A phenylalanine on a β-strand sits in the middle of this site, with three loops of the starting antibody Fv resting against it and a helix running alongside. The target is a Brix domain-containing protein from Candidatus Micrarchaeota. Every structure and binding outcome here is a computed prediction, with no measurement behind it.

Target sequence: MYTTSRYASTETRELAKKMAKEKEEPYTARGKKTIDQLVDFARRKGEENITVVEEHEKKPTTFALIQIDELGRWKWKRG

Starting Fv: VH: EVQLVESGGGLIQPGGSLRLSCAASGLTDHIDYSSWVRQAPGKGLEWVSVIVTSVFVNYADSVKGRFTISRDNSKNTLYLQMNSLRAEDTAVYYCARDGYPDISWGQGTLVTVSS VL: DIQMTQSPSSLSASVGDRVTITCQASQDVGKYLNWYQQKPGKAPKLLIYDAKNLETGVPSRFSGSGSGTDFTFTISSLQPEDIATYYCQQYLGFKLTFGQGTRLEIK

The two are predicted to dock like this:
């Protein structure tokens, strides 16, 4: 599942949407969601991973990966 | 573990074209981006191009308009199409892939552009 | 394009010395700076990612610090196997730039 960091620029949101479409995975807007809320949403969609597109100076720059286990517990997988 | 093997290097005349390949093997969990980096003999590292999935590409100014990065997801292979080659393009070309948690590098392929 | 300037261009030090290499970006790159080691005939090896994070399997004598435009790479106690060329590399906006490199030799 794909989302962005909070307050992401249009360019970053559009990149996340395009990546989700290519991977045939869901996209969700970040908004004010906490990590737990993102995890709950991903689990309802049957997703085990969340890719967060992060930016600096309004430019998409890197990715952070959240890995979700069978019990709904989560951890960052780098970064 | 991810292993990367570059191929397609060789000797070419100025104005010629080559296509480099970078085949990935091993466990490739999640690869969001890949890049080409080159190193001229006795010189430093120079970034050439990046591809993010298949939806975003970027190039160094020195190669923009002459080089095209692409990928074939069915073959897990990265490509660099190099057109209008110049003597200053002579280098070892490395592919690099960020597969979380690690970045992997190939051993490089030599491109020599000379008359 | 963002220019990366390393200092010094070359360095000679003794085993056990503290070695410091600096890197300056022409604009704010946040934390998005990596440090690489390259030995002759080998591919580059990532040592430090995102300014200060030690890559897995890298000895703890290597460290990095800084953010924005000014970055520092340190070897706390130089070892014979640390003979290499070191590069900083920024990746803001997926447009990457390497510094010119620092050649490290042991006296």
């Amino acid at each position: 599942m794909y989302t962005t960091s909070r307050y992401a620029s249009t360019e970053t949101r559009e990149l996340a949407k395009k990546m989700a479409k290519e991977k045939e995975e869901p996209y969700t807007a970040r908004g004010k969601k906490t990590i737990d809320q993102l995890v709950d949403f991903a689990r309802r969609k049957g997703e085990e991973n969340i890719t967060v597109v992060e930016e600096h100076e309004k430019k998409p720059t890197t990715f952070a990966l959240i890995q979700i286990d069978e019990l709904g517990r989560w951890k960052w997988k780098r970064g | 573990e991810v292993q990367l093997v570059e191929s397609g290097g060789g000797l070419i005349q100025p104005g010629g074209s080559l296509r480099l390949s970078c085949a990935a093997s091993g466990l490739t969990d999640h690869i969001d981006y890949s890049s080409w980096v080159r190193q001229a003999p006795g010189k430093g590292l120079e970034w050439v191009s990046v591809i993010v999935t298949s939806v975003f590409v970027n190039y160094a100014d020195s190669v923009k308009g002459r080089f095209t990065i692409s990928r074939d997801n069915s073959k897990n292979t990265l490509y660099l199409q190099m057109n209008s080659l110049r003597a200053e393009d002579t280098a070892v070309y490395y592919c690099a892939r960020d597969g979380y948690p690690d970045i992997s590098w190939g051993q490089g392929t030599l491109v020599t552009v000379s008359s | 394009d963002i220019q990366m300037t390393q200092s010094p261009s070359s360095l000679s030090a003794s085993v056990g010395d503290r070695v410091t290499i600096t890197c300056q970006a022409s604009q704010d790159v946040g934390k998005y700076l990596n440090w690489y080691q390259q030995k002759p005939g080998k591919a580059p090896k990532l040592l430090i990612y995102d300014a200060k994070n030690l890559e897995t399997g890298v000895p703890s004598r290597f460290s990095g610090s800084g953010s924005g435009t000014d970055f520092t790479f340190t070897i706390s106690s130089l070892q014979p196997e640390d003979i290499a060329t070191y590069y900083c590399q920024q990746y803001l906006g997926f447009k990457l730039t390497f510094g010119q490199g620092t050649r490290l030799e042991i006296k």

Numbering is sequential along each chain, not an antibody scheme. Binder residues carry VH or VL, and unprefixed residues, like that central Phe63, are the target's. The parent sequence is the best design so far.

The first design makes VL L92V+G93N in CDR-L3, where the leucine rests on His56 and the glycine has a backbone hydrogen bond to Thr61. Owing to this pair, the modelled complex strengthens, and both substitutions are kept. The old contacts survive, while the asparagine adds packing on Lys59 and a main-chain hydrogen bond with Pro60. That fuller grip on the strand may be the reason, though neither substitution is tested alone.

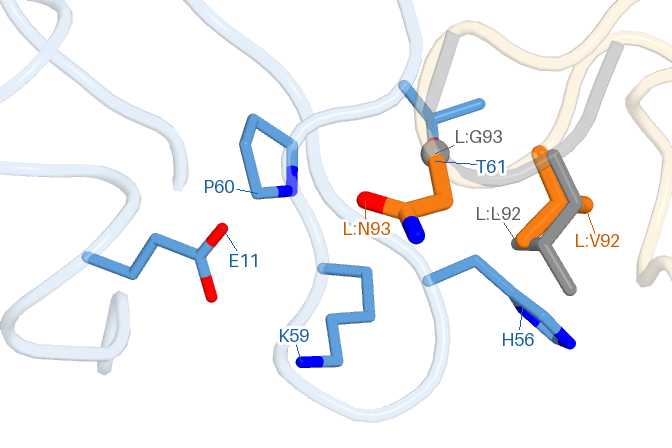
VL L92V+G93N near His56, Lys59, Pro60 and Thr61, with old side chains gray, new ones orange and target residues blue. Throughout, dashed lines are the polar contacts of just the one model drawn; the text counts only contacts that most of the models share.

Next is VH D32I+S54D with VL D50R+F94R. VH Asp32 contacts Tyr2, Met19 and Phe63, VH Ser54 hydrogen-bonds to Glu22, VL Asp50 has no steady partner, and VL Phe94 lies along Pro60 through Phe63. The predicted interface is far worse than the parent's. No reliable pose emerges, but an acid facing Glu22 and a charge replacing a packed ring are both suspects.

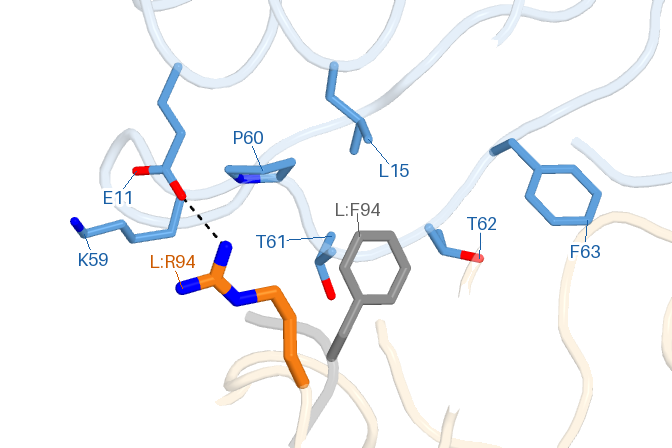
VL F94R beside Leu15 and Pro60 through Phe63.

VH P101N replaces a CDR-H3 proline that leans on Lys77. What it produces is essentially unaltered predicted binding, so the proline stays. The asparagine only grazes Lys77 and Arg78, suggesting that the proline's contact is worth little.

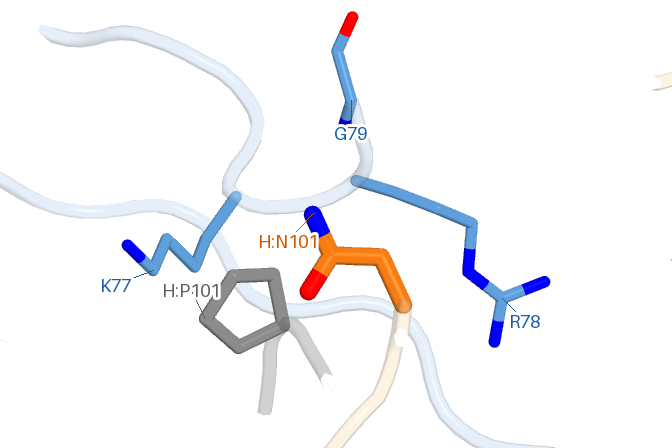
VH P101N near Lys77, Arg78 and Gly79.

VH I31P changes a CDR-H1 isoleucine that hardly reaches Lys23. Relative to the parent sequence, it is predicted to bind better, and it is carried forward. The proline sits on Thr51 and Leu65, while VH His30 gains Leu65 and VH Phe56 gains Leu15. Its restricted backbone may settle the loop against these largely nonpolar strand residues.

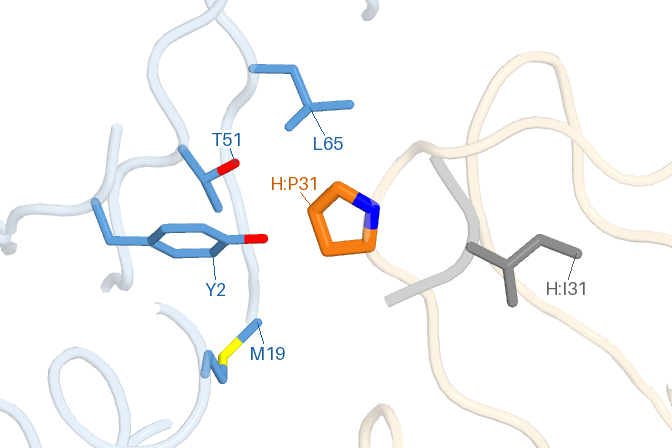
VH I31P with Tyr2, Met19, Thr51 and Leu65.

Now take VH D32E with VL N93S. The aspartate just brushes Phe63 in this parent, and the asparagine engages Lys59, Pro60 and Thr61. Honestly, the mutant looks like a step backward in the prediction, and it is dropped. The glutamate finds no steady partner and the serine keeps only the Thr61 backbone bond. Serine may be too short, but VH contacts with Leu65 and Leu15 also disappear, so either substitution could be responsible.

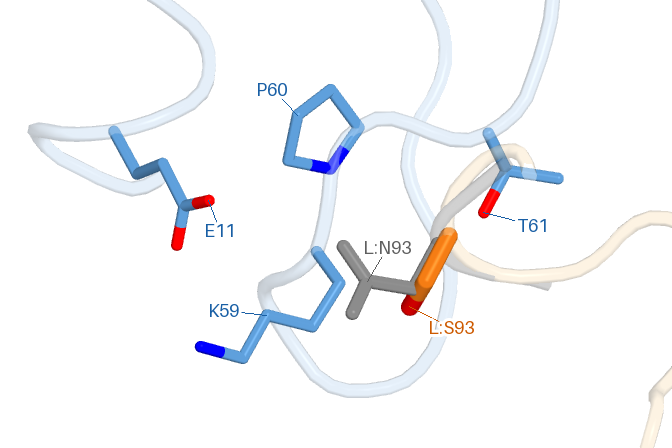
VL N93S near Lys59, Pro60 and Thr61.

VL Y91R+N93Y swaps that same asparagine, along with a tyrosine lying against Thr61 and Thr62. Predicted affinity shows no real departure from the parent sequence, which stands. The arginine hydrogen-bonds to Thr62, and the new tyrosine keeps the Thr61 bond, covers Lys59 and Pro60, and bonds to Glu11. These contacts may simply balance those given up, including the main-chain bond with Pro60.

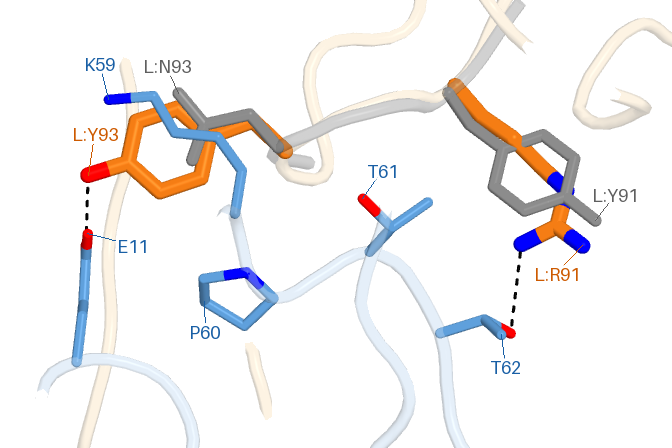
VL Y91R+N93Y with Glu11 and Lys59 through Thr62.

VH D32L+S54K+D98E comes with VL F94N. In order, the old residues skim Phe63, hydrogen-bond to Glu22, form a salt bridge with Arg78 and cover Pro60 through Phe63. Owing to these substitutions, the predicted complex weakens sharply, and none is kept. There is no trustworthy pose to read. Losing the aromatic ring or the serine's bonds could matter, but the effects can't be separated.

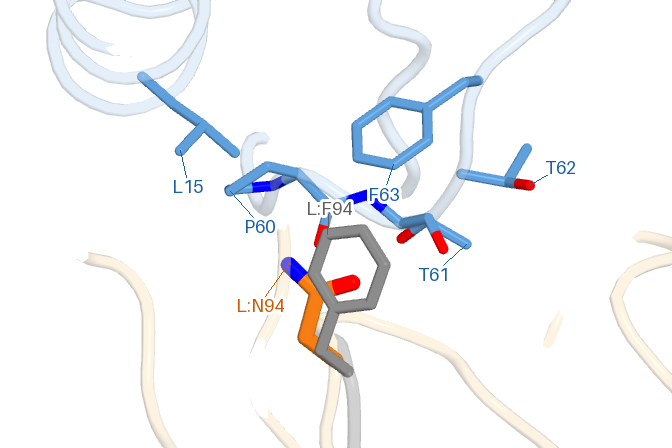
VL F94N, overlaid on the parent's pose, near Leu15 and Pro60 through Phe63.

VH P101H alters the CDR-H3 proline, which now only skims Arg78. The computed interface is about equal to the parent's, so nothing is adopted. Histidine makes no lasting contact, and small packing gains elsewhere come with small losses. As with asparagine, the position seems tolerant.

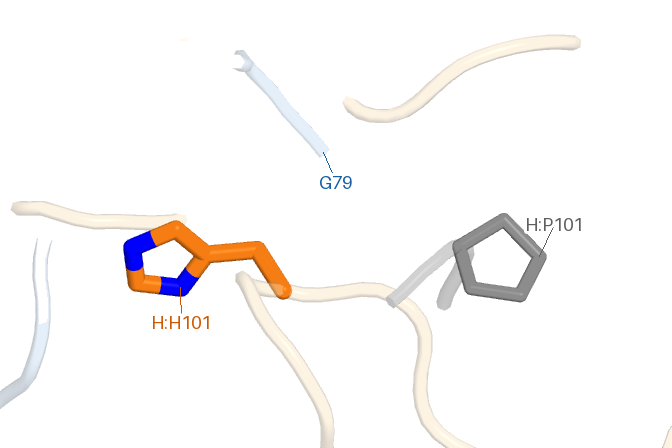
VH P101H near Gly79, with the parent overlaid on the new pose.

In VH F56Y+G99Q+Y100L+P101H, the outgoing phenylalanine rests on Leu15, the glycine has no steady contact, the tyrosine leans on Lys77 and the proline grazes Arg78. What this set produces is tighter predicted binding, and it becomes the parent sequence. VH Leu100 packs against Phe63 and Leu65 and makes a main-chain hydrogen bond with Gly79, while the other new residues make only glancing contacts. Leucine suits that hydrophobic patch and is a plausible explanation, but the gain belongs to the whole set.

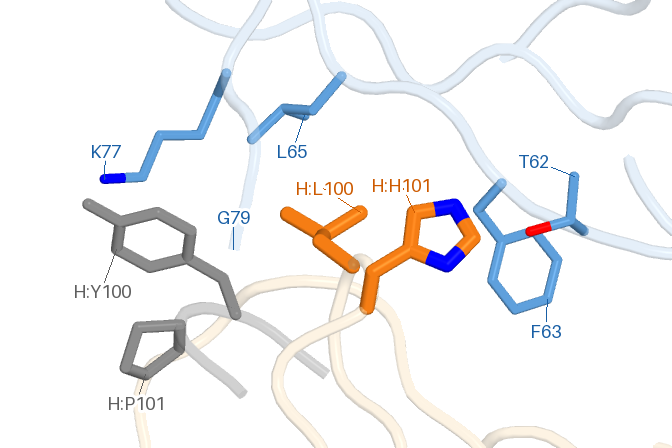
VH Y100L+P101H near Thr62, Phe63, Leu65 and Gly79, with the parent overlaid on the new pose.

Another design joins VH D102N to VL Y32L+Y49P+F94V. VH Asp102 touches Gly79, VL Tyr32 sits on His56 and Thr61, framework VL Tyr49 hydrogen-bonds to Arg78, and VL Phe94 spans Leu15 and Pro60 through Phe63. The modelled interface is much worse, and the parent stands. The asparagine and leucine retain their predecessors' contacts, but the proline loses Arg78 and the valine reaches only Thr61. VH Leu100 also leaves Phe63, and VL Asn93 loses its Thr61 bond. Valine may be too small to bridge helix and strand, and proline could distort the framework.

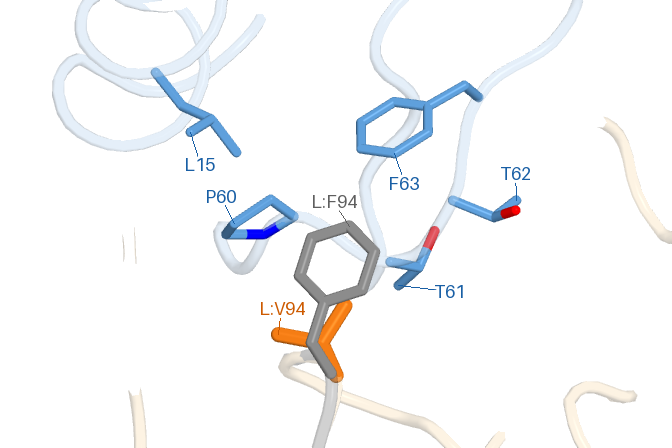
VL F94V with Leu15 and Pro60 through Phe63.

VH V52Y enlarges a CDR-H2 valine tucked against Leu15 and Phe63. Relative to the parent sequence, it is expected to bind worse, so valine remains. The tyrosine keeps only Phe63, and VH Val55 loses its contact with Glu22. The ring is probably too bulky for the place where helix meets strand.

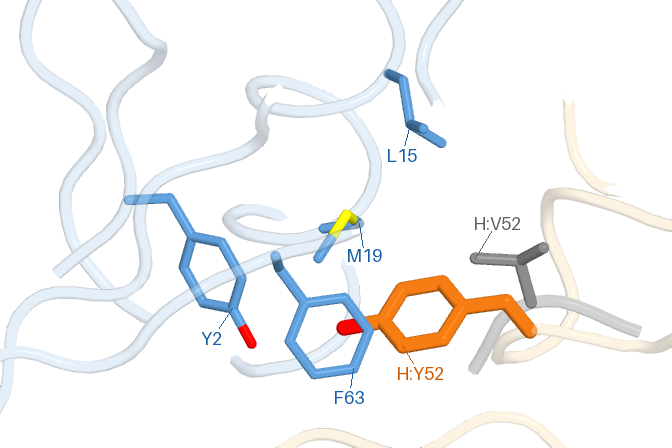
VH V52Y among Tyr2, Leu15, Met19 and Phe63.

VH V55T changes a valine in the same loop that lies across Lys18, Met19 and Glu22 on the helix. This mutant looks like an improvement in the prediction, and it is kept. The threonine packs on Lys18 and adds a backbone hydrogen bond to it. Nearby, VH Val52 gains Met19, VH Tyr56 bonds to Glu11, and VH Thr53 gains Lys18 while giving up its Glu22 bond. A similarly sized but more polar residue seems to suit this charged stretch.

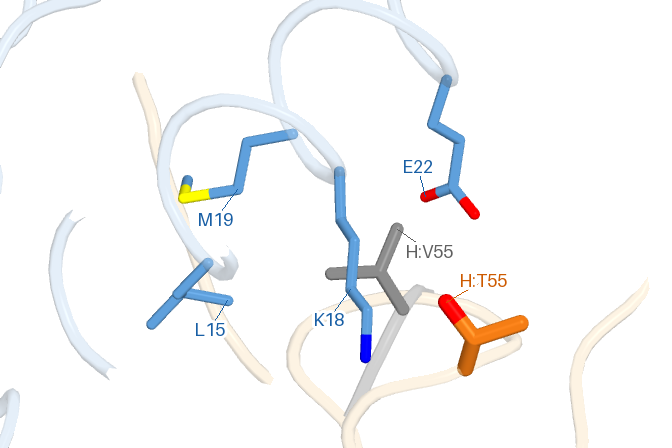
VH V55T beside Leu15, Lys18, Met19 and Glu22.

VH T53L replaces the threonine now resting on Lys18 and Met19. Owing to this substitution, the computed complex weakens, and the parent is retained. Leucine reaches Met19, Glu22 and Lys23, but VH Thr55 loses its hold on Lys18 and VH Tyr56 comes off Pro60. The larger side chain apparently gains contacts at its neighbors' expense.

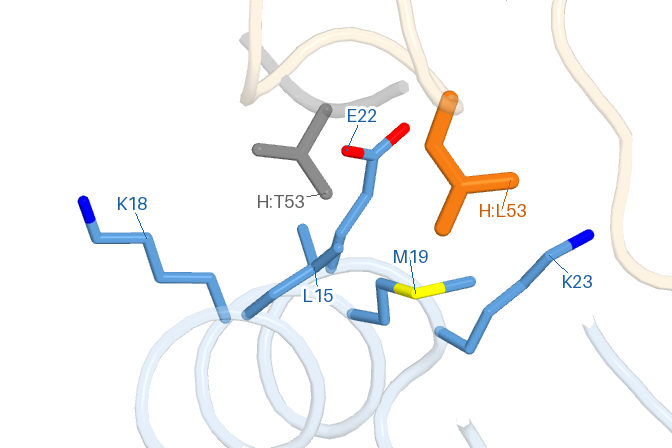
VH T53L near Lys18, Met19, Glu22 and Lys23.

Consider VH S54Y+T55I+D102G with VL Y49T. The serine and threonine hydrogen-bond to Glu22 and Lys18 respectively, the aspartate has no steady contact here, and the tyrosine grazes Arg78. The predicted interface is worse than the parent's, and the set is discarded. VH Tyr54 and VH Ile55 still meet Glu22 and Lys18 but without hydrogen bonds, and the other two new residues find no partner. Those missing bonds are a likely cost, although VH Val52 also slips off Phe63.

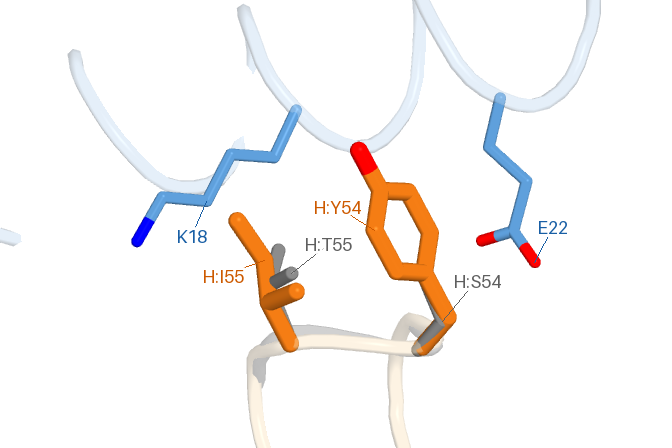
VH S54Y+T55I beside Lys18 and Glu22.

VH D102L with VL Y32F changes that unengaged aspartate and the CDR-L1 tyrosine on His56 and Thr61. What the pair produces is about the same predicted binding, so neither is taken up. The leucine touches Gly79 without evident benefit. The phenylalanine keeps the tyrosine's contacts, suggesting that the hydroxyl is dispensable.

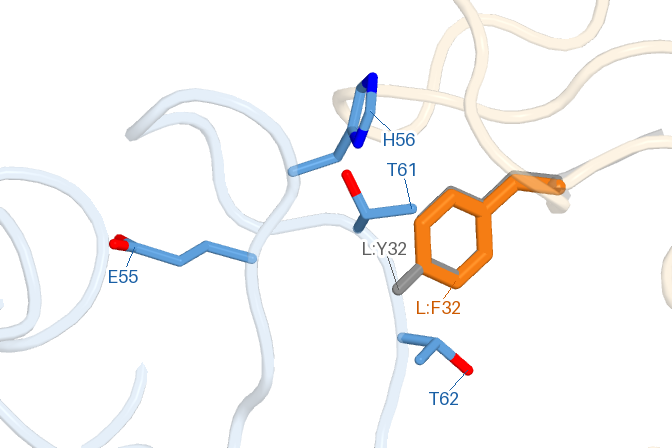
VL Y32F near His56, Thr61 and Thr62.

VH H30R replaces a CDR-H1 histidine lying against Leu65 and Lys77. Honestly, the prediction looks like a wash, and histidine stays. Arginine has no steady contact with the target, so the histidine's packing probably contributes little.

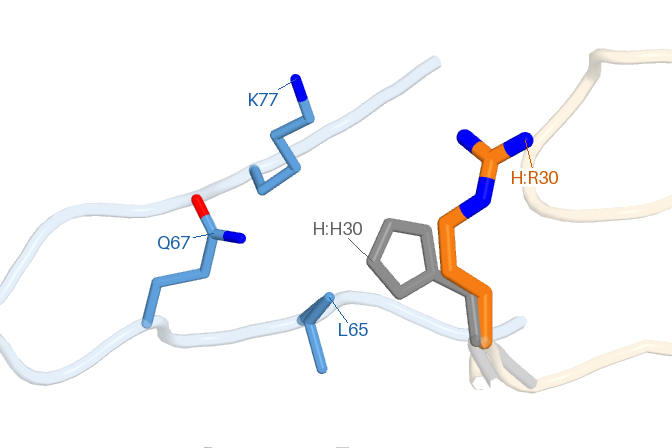
VH H30R with Leu65, Gln67 and Lys77.

VL F94D puts an acid in place of the ring that contacts Leu15, Pro60, Thr61 and Phe63. Relative to the parent sequence, it is predicted to bind far worse and is rejected. No dependable pose results, but this time the position is changed alone. A short carboxylate presumably can't replace the ring's packing and is costly to bury against nonpolar residues.

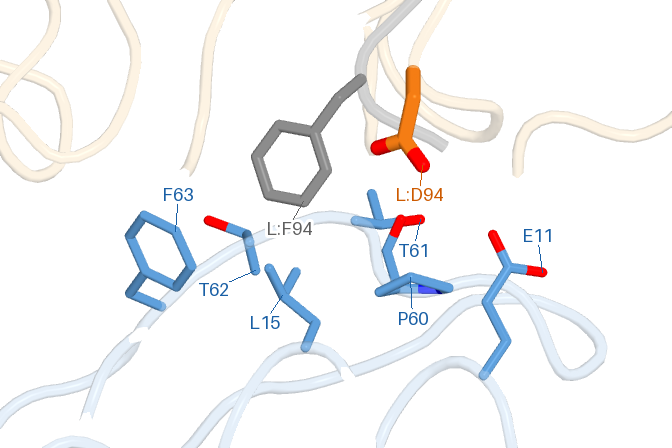
VL F94D, overlaid on the parent's pose, near Glu11, Leu15 and Pro60 through Phe63.

VH V52A with VL Y32W changes the valine on Leu15, Met19 and Phe63 and the tyrosine on His56 and Thr61. Predicted affinity shows a steep decline from the parent sequence, which stays. With the pose uncertain, contacts can't explain it. Alanine may leave a gap, tryptophan may crowd the strand, or both.

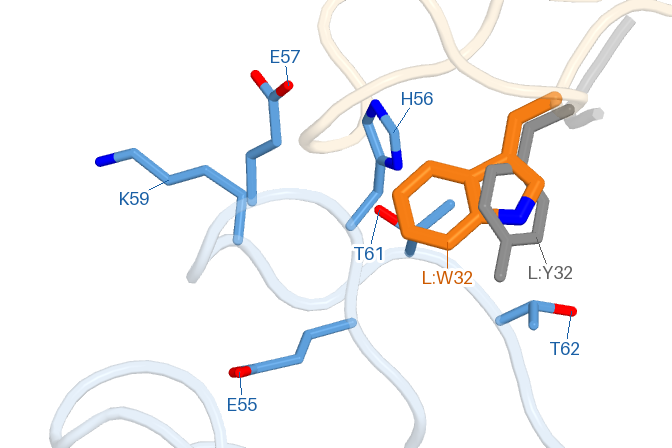
VL Y32W, overlaid on the parent's pose, near His56, Lys59 and Thr61.

The best design overall carries VH I31P+V55T+F56Y+G99Q+Y100L+P101H and VL L92V+G93N, and is predicted to bind far better than the starting Fv, with a confidently modelled interface.

Final sequence: VH: EVQLVESGGGLIQPGGSLRLSCAASGLTDHPDYSSWVRQAPGKGLEWVSVIVTSTYVNYADSVKGRFTISRDNSKNTLYLQMNSLRAEDTAVYYCARDQLHDISWGQGTLVTVSS VL: DIQMTQSPSSLSASVGDRVTITCQASQDVGKYLNWYQQKPGKAPKLLIYDAKNLETGVPSRFSGSGSGTDFTFTISSLQPEDIATYYCQQYVNFKLTFGQGTRLEIK

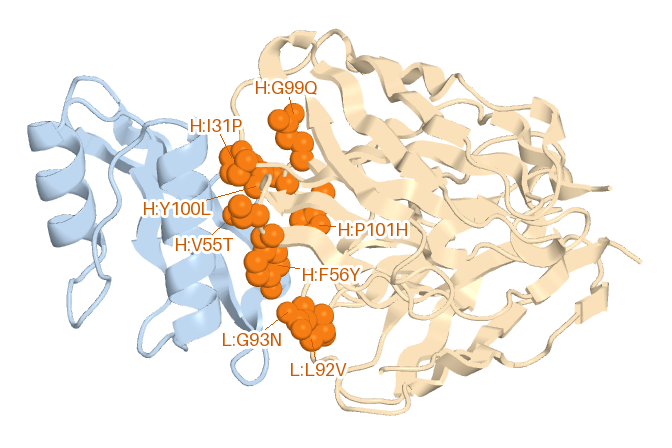
The final complex, with the target pale blue, the binder pale orange and side chains that differ from the start as orange spheres.

For this target, the predictions favor well-fitted hydrophobic side chains around Phe63, Leu15, Met19 and Leu65. That means phenylalanine at VL 94, a compact valine at VH 52, proline at VH 31 and, on the evidence of a combined design, leucine at VH 100. Around that patch they favor small hydrogen-bonding residues: VH Ser54 facing Glu22, VH Thr55 facing Lys18, and VL Asn93 running along Lys59 to Thr61. The substitutions tried alone at VH 30 and VH 101 make little predicted difference, and VL 32 appears to accept tyrosine or phenylalanine.

They disfavor extra bulk at VH 52 and VH 53 and, less certainly, trading the helix hydrogen bonds for plain packing. Above all, they argue against a charged, polar or small residue at VL 94: every design lacking that ring is predicted to bind far worse, including the one that changes nothing else.